# Minibinder designs against a phosphate ABC transporter substrate-binding protein

The target is a phosphate ABC transporter substrate-binding protein from Gammaproteobacteria.

Target sequence: MFKGLSDHIVWRISRRLFILLMLLYISPSATAIEANSNDGEDVEFAIFSLNDDLPALSKSKARMLYRGKSKKMSGSLKIVLVDLPEASIHREDFYKMLLGKSVSQMNGYWAGLAFSGKGQPPEELDSDDIKQILKWLNENPNGIAYAPIEAVPEEVNILITVPQGE

Starting binder sequence: NEDEVTEEEVKLLLRNSERIAKAPNNPAPELSERFFEETKEFYEDYKENGKKDPELMKKKFKDLLIKGRLLPYVIRDAQ

Predicted starting complex, target first:
């Protein structure tokens, strides 16, 4: 199995490729990725973890976490967030419902925090497939993720639903 | 080791950050210039301290790359 050694090579190649691709942002012919927001039926999301010790979230606390205003649950319990990919419609819908902001608005918000040293955005997954989300949560014991409720297995610790249903 | 920041990567980032900052009609010139200056400062730090604390260099470079990933969205949004 070649994964152990090639993971370092793939990561280094991906980093170099990203740096090279920054030049495309200067080109006037850069292809814009169209955000397809017209299918935004009110999908309900779960914010969830595989860690049963994490307490339920209020909407106010969830908003603070996803704005980078807090990195802790109750007490000293430090948590880690993850985002779906930039192109994911679920990410767009999630931030619209939780924070009232588009992904583009969130990127502008995060740029302000990052350049002032006041915060950084969550890590992005490569895919919004539930198997990839669960894999990341297994690797991050205090991790918190989001997904449409219908995609989430029954065994997870749902911390809050968005929008809150009755 | 293989995960260490290389001078080639830093020089490439520095060159590209300069090209972005000097691009004509850049709608976010202040943030682009700040990113270029931070990349220059990192490169000077890397040349002086890169072998002494490679884990710190990796952390600082990761933080710099996060800003680099966010800068294009600010440029697009300012249009």

All structures are computed, and every effect comes from comparing predicted interfaces rather than from measurement.

## Design 1: Leu70Met

Leu70Met, in the binder's third helix, has a strongly negative predicted effect. Leucine lies against Asn107, Trp110, Ala111 and Pro121 of the target, whereas with methionine the model cannot place the binder reliably. Both side chains are hydrophobic, so this patch may depend on leucine's compact, branched shape. The starting design is retained.

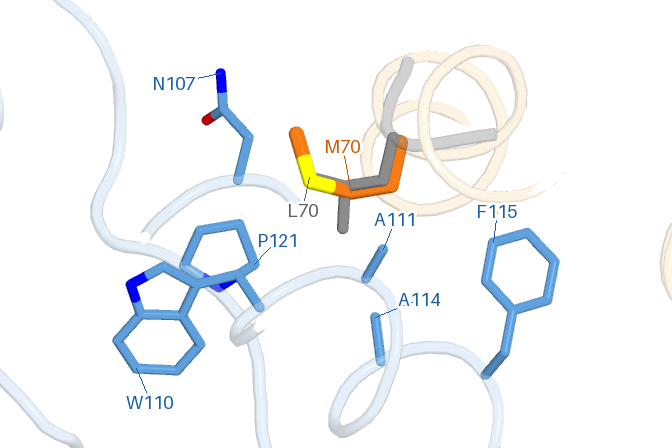
Leu70Met beside target Asn107, Trp110, Ala111 and Pro121, with the old side chain gray, the new one orange and target residues blue. Each close-up shows one of several predicted models, with close polar atoms joined by dashes; only those that persist from model to model count as bonds in the text.

## Design 2: Ile66Gln

With Ile66Gln, also in helix 3, the binder is predicted to be about as likely to bind as before. Glutamine preserves isoleucine's contact with target Pro121 and adds a hydrogen bond to the backbone of Pro122. The new bond may only offset the loss of a hydrophobic side chain. The replacement is not kept.

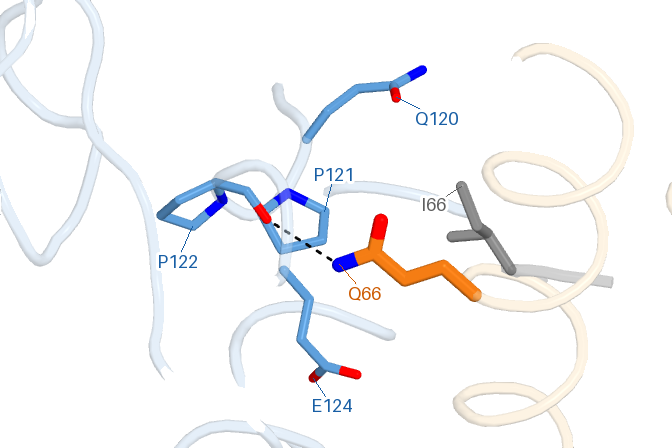
Ile66Gln with target Gln120, Pro121, Pro122 and Glu124.

## Design 3: Arg34Gln

The predicted effect of Arg34Gln, in helix 2, is positive. Arginine only grazes target Phe115, while the shorter, neutral glutamine forms a hydrogen bond with that residue's backbone, plausibly securing the helix. Elsewhere, binder Lys62 gains a salt bridge to target Glu123, and binder Tyr73 a hydrogen bond to Asn107. This becomes the best design so far.

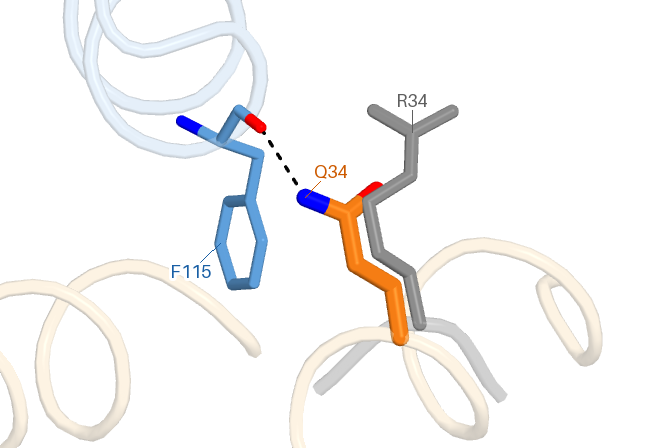
Arg34Gln next to target Phe115.

## Design 4: Leu70Tyr

Leu70Tyr makes the binder less likely to bind, by the model. Tyrosine meets the same target residues as leucine: Asn107, Trp110, Ala111 and Pro121. However, binder Ile20 loses contact with target Met22, and the salt bridge to Glu123 disappears, although binder Arg76 gains one to Glu86. The larger ring may fit only at a cost to other parts of the interface. Leucine stays.

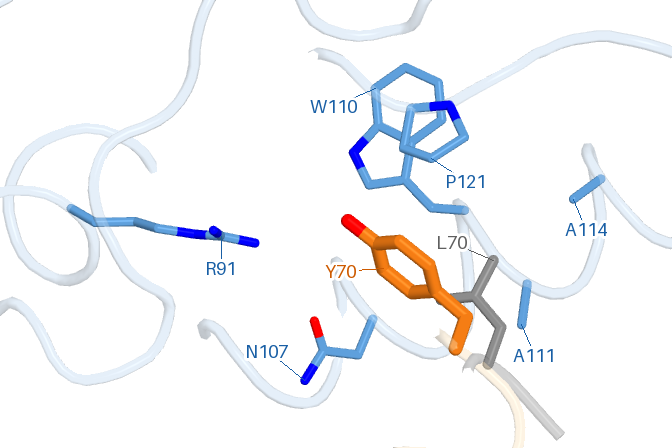
Leu70Tyr among target Arg91, Asn107, Trp110, Ala111, Ala114 and Pro121.

## Design 5: Phe61Ile

For Phe61Ile, in helix 3, the predicted effect is positive. Phenylalanine rests against target Arg15, but isoleucine has no consistent contact with the target. The binder shifts, bringing its Glu2, Asn16 and Ile66 against target Arg12, Met22 and Gln120, respectively, while giving up contacts with Ile26 and Glu123. Removing the bulky ring may let it settle more favorably. The best design so far now carries Gln34 and Ile61.

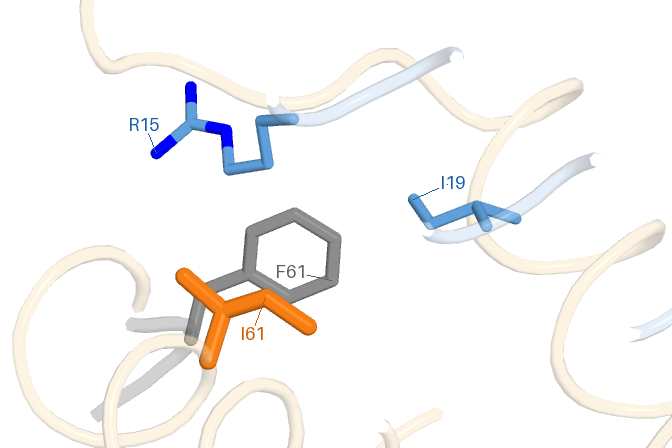
Phe61Ile with target Arg15 and Ile19.

## Design 6: Leu12Asn

Leu12Asn, in helix 1, leaves the binder much less likely to bind, according to the model. Leucine sits against target Ile19, which the polar asparagine hardly reaches. The binder moves, and its Arg69 loses both a hydrogen bond to the target's Pro122 backbone and a salt bridge to Glu124. Hydrophobic contact here probably helps hold the whole binder in position. The replacement is discarded.

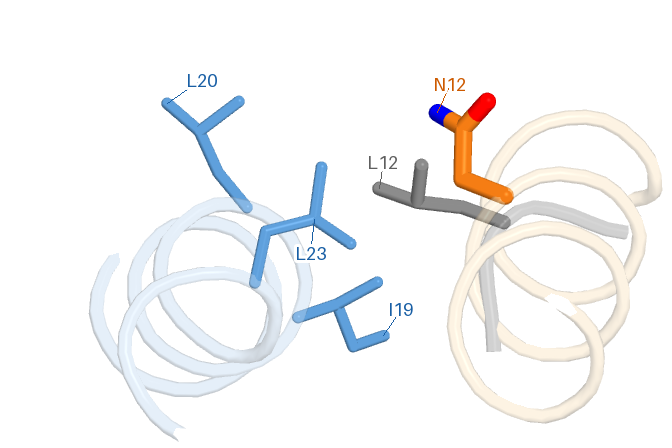
Leu12Asn facing target Ile19, Leu20 and Leu23.

## Design 7: Ile75Lys

A large negative effect is predicted for Ile75Lys, near the end of helix 3. In the best design so far, isoleucine touches target Tyr25; with lysine, no dependable arrangement of the complex emerges. A flexible, charged side chain may be a poor substitute for a branched hydrophobic one at this site. Isoleucine is retained.

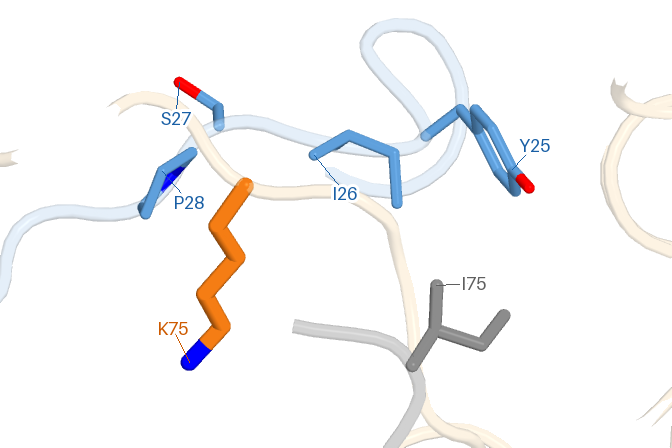
Ile75Lys laid onto the earlier design's pose, near target Tyr25, Ile26, Ser27 and Pro28.

## Design 8: Lys67Glu

Lys67Glu reverses a charge in helix 3, and its predicted effect is strongly negative. Lysine lies along target Ala114 and Phe115, and the glutamate variant has no well-defined placement. Since lysine forms no salt bridge with the target, its long hydrocarbon stem may be what matters, with glutamate bringing a charge too close to this nonpolar surface. Lysine stays.

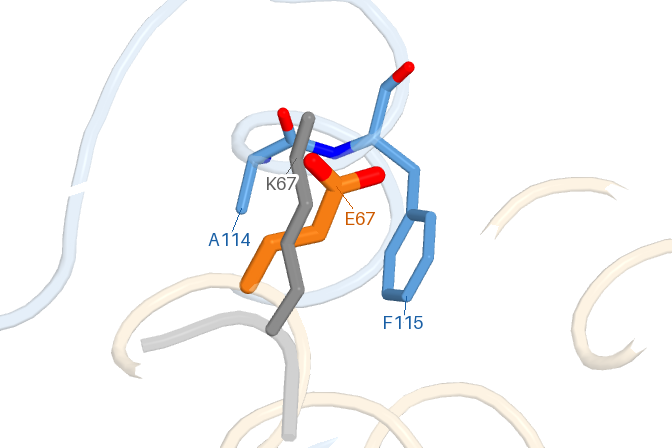
Lys67Glu laid onto the earlier design's pose, beside target Ala114 and Phe115.

## Design 9: Gln79Val

By the model, Gln79Val at the binder's C-terminus makes binding far less likely. Neither glutamine nor valine keeps a contact with the target. The binder nevertheless repositions, losing contacts with target Arg12, Met22 and Gln120 and gaining others with Ile26, Asn107 and Ala111. Local contacts do not explain the result, and the replacement is dropped.

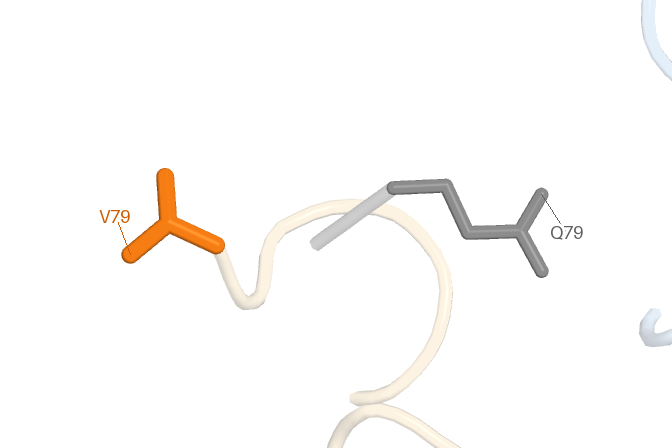
Gln79Val with the old binder laid onto the new pose and no target residue close enough to be drawn.

## Design 10: Leu70Ser

The predicted effect of Leu70Ser is large and negative. Leucine contacts target Trp110 and Pro121 in the best design so far, and with serine the binder's position becomes uncertain. A small polar side chain probably leaves this patch uncovered. Taken with methionine and tyrosine, the result suggests that the site needs both hydrophobicity and a particular shape. Leucine is kept.

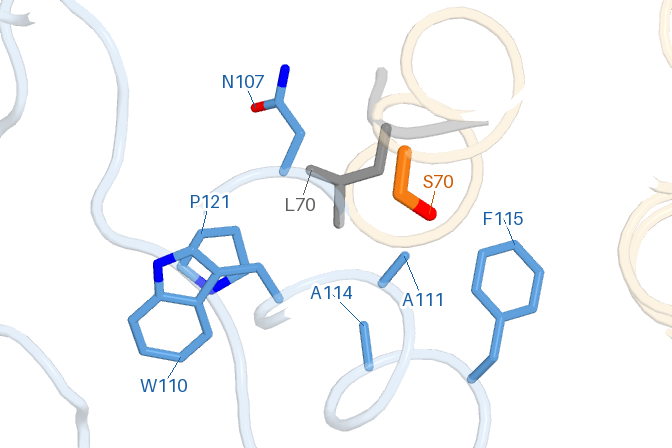
Leu70Ser laid onto the earlier design's pose, with target Asn107, Trp110, Ala111, Ala114, Phe115 and Pro121.

## Design 11: Arg69Glu

With Arg69Glu, in helix 3, the model rates binding as much less likely. Arginine lies against target Phe18, donates a hydrogen bond to the Pro122 backbone and pairs with Glu124, despite the like charge of target Arg91 nearby. The glutamate variant yields no trustworthy complex, plausibly because it turns attraction to Glu124 into repulsion. The replacement is not carried forward.

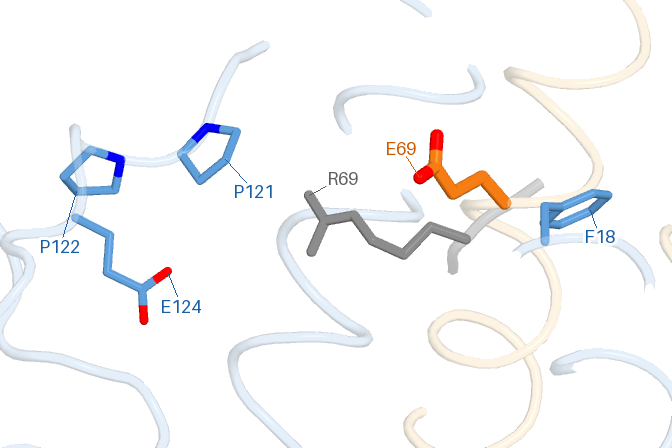
Arg69Glu near target Phe18, Pro121, Pro122 and Glu124.

## Design 12: Glu4Ala

Glu4Ala, in the binder's N-terminal loop, has a markedly negative predicted effect. Glutamate only brushes target Arg12 and Arg15, and alanine gains a hydrogen bond to Arg15 through its backbone. Elsewhere, binder Glu2 loses contact with Arg12, Gln34 loses packing against Phe115, and Arg69 loses its bond to Pro122. Negative charge may help orient the loop near the target's arginines, though the weak local contacts hardly explain so large an effect. Glutamate stays.

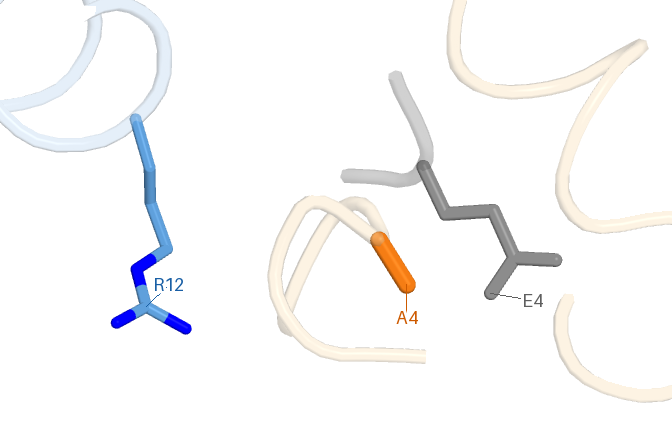
Glu4Ala beside target Arg12.

## Design 13: Tyr73Arg

Tyr73Arg, in helix 3, has a strongly positive predicted effect. Arginine preserves tyrosine's contacts with target Glu86 and Asn107 and adds salt bridges to Glu86 and Glu124. These attractions appear to outweigh the proximity of the target's positively charged Arg91. Binder Leu70 and Leu71 also gain contacts with target Ala111 and Phe115, respectively. Arg73 joins Gln34 and Ile61 in the best design so far.

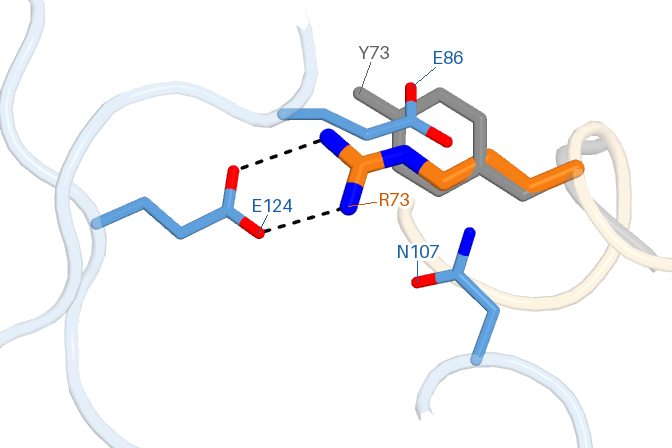
Tyr73Arg with target Glu86, Asn107 and Glu124.

## Design 14: Glu2Pro

The predicted effect of Glu2Pro, in the N-terminal loop, is neutral. Glutamate touches target His8 and bonds to Arg12 through its own backbone, whereas proline makes only glancing contact with either. Binder Asp3 also loses its contacts with His8 and Arg15, and Leu65 its contact with Arg15. These interactions therefore seem to contribute little in this design. The replacement is not kept.

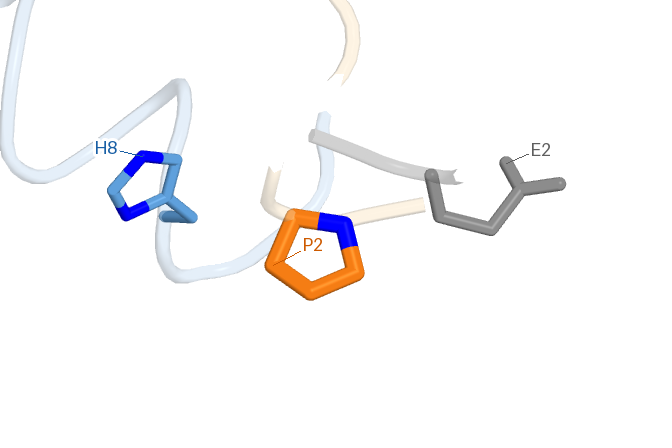
Glu2Pro near target His8, with the old binder laid onto the new pose.

## Design 15: Arg69Lys

Arg69Lys leaves the modelled likelihood of binding essentially unchanged. Lysine retains the contact with target Phe18 and the salt bridge to Glu124, but lacks arginine's hydrogen bond to the Pro122 backbone. Together with the glutamate variant, this suggests that a long, positively charged side chain matters more than that bond. Arginine remains.

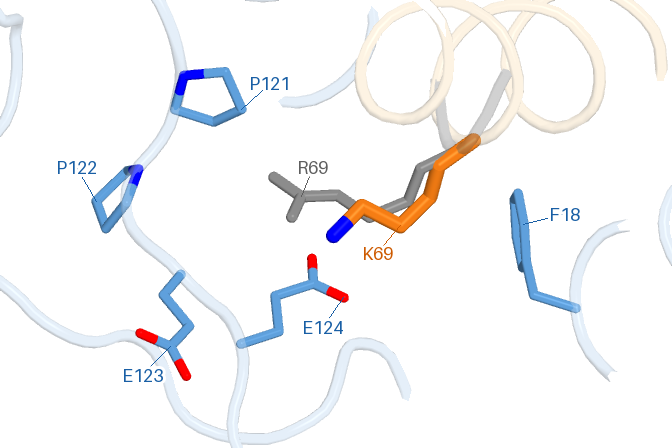
Arg69Lys with target Phe18, Pro121, Pro122, Glu123 and Glu124.

## The final design

Design 13 is the best overall, combining Arg34Gln, Phe61Ile and Tyr73Arg. The model is confident in its interface and rates it far more likely to bind than the starting design.

Final binder sequence: NEDEVTEEEVKLLLRNSERIAKAPNNPAPELSEQFFEETKEFYEDYKENGKKDPELMKKKIKDLLIKGRLLPRVIRDAQ

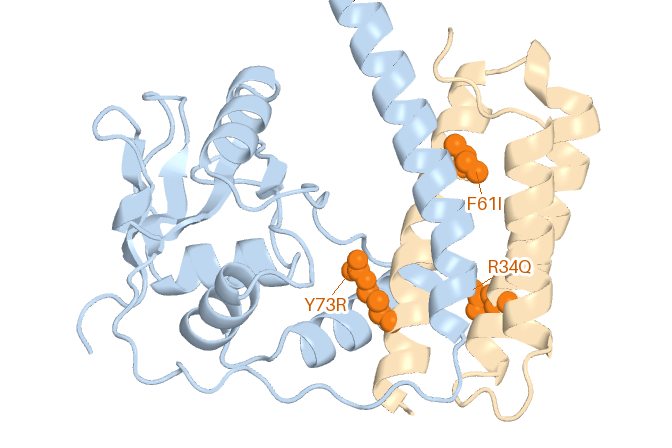
The final complex, with the target pale blue, the binder pale orange and side chains that differ from the start as orange spheres.

## What the predictions favor for this target

The predictions favor hydrophobic anchors flanked by matched charges. Binder helix 3 carries much of the interface, with leucine at position 70 against target Trp110, Ala111 and Pro121, and lysine at 67 along Ala114 and Phe115. Isoleucine is preferred to lysine at 75, near target Tyr25. In helix 1, Leu12 supplies a hydrophobic contact with target Ile19 and Leu20.

The target's acidic residues call for positive side chains: arginine or lysine at binder position 69 for Glu124, and arginine at 73 for both Glu86 and Glu124. Glutamine at 34 suits the backbone of target Phe115, and isoleucine is favored over phenylalanine at 61, even without a direct contact.

The model disfavors methionine, tyrosine or serine at binder position 70, asparagine at 12, and glutamate at 67 or 69. It also favors keeping Glu4 and Gln79, for less clear reasons. Positions 2 and 66 tolerate proline and glutamine, respectively, with no predicted gain.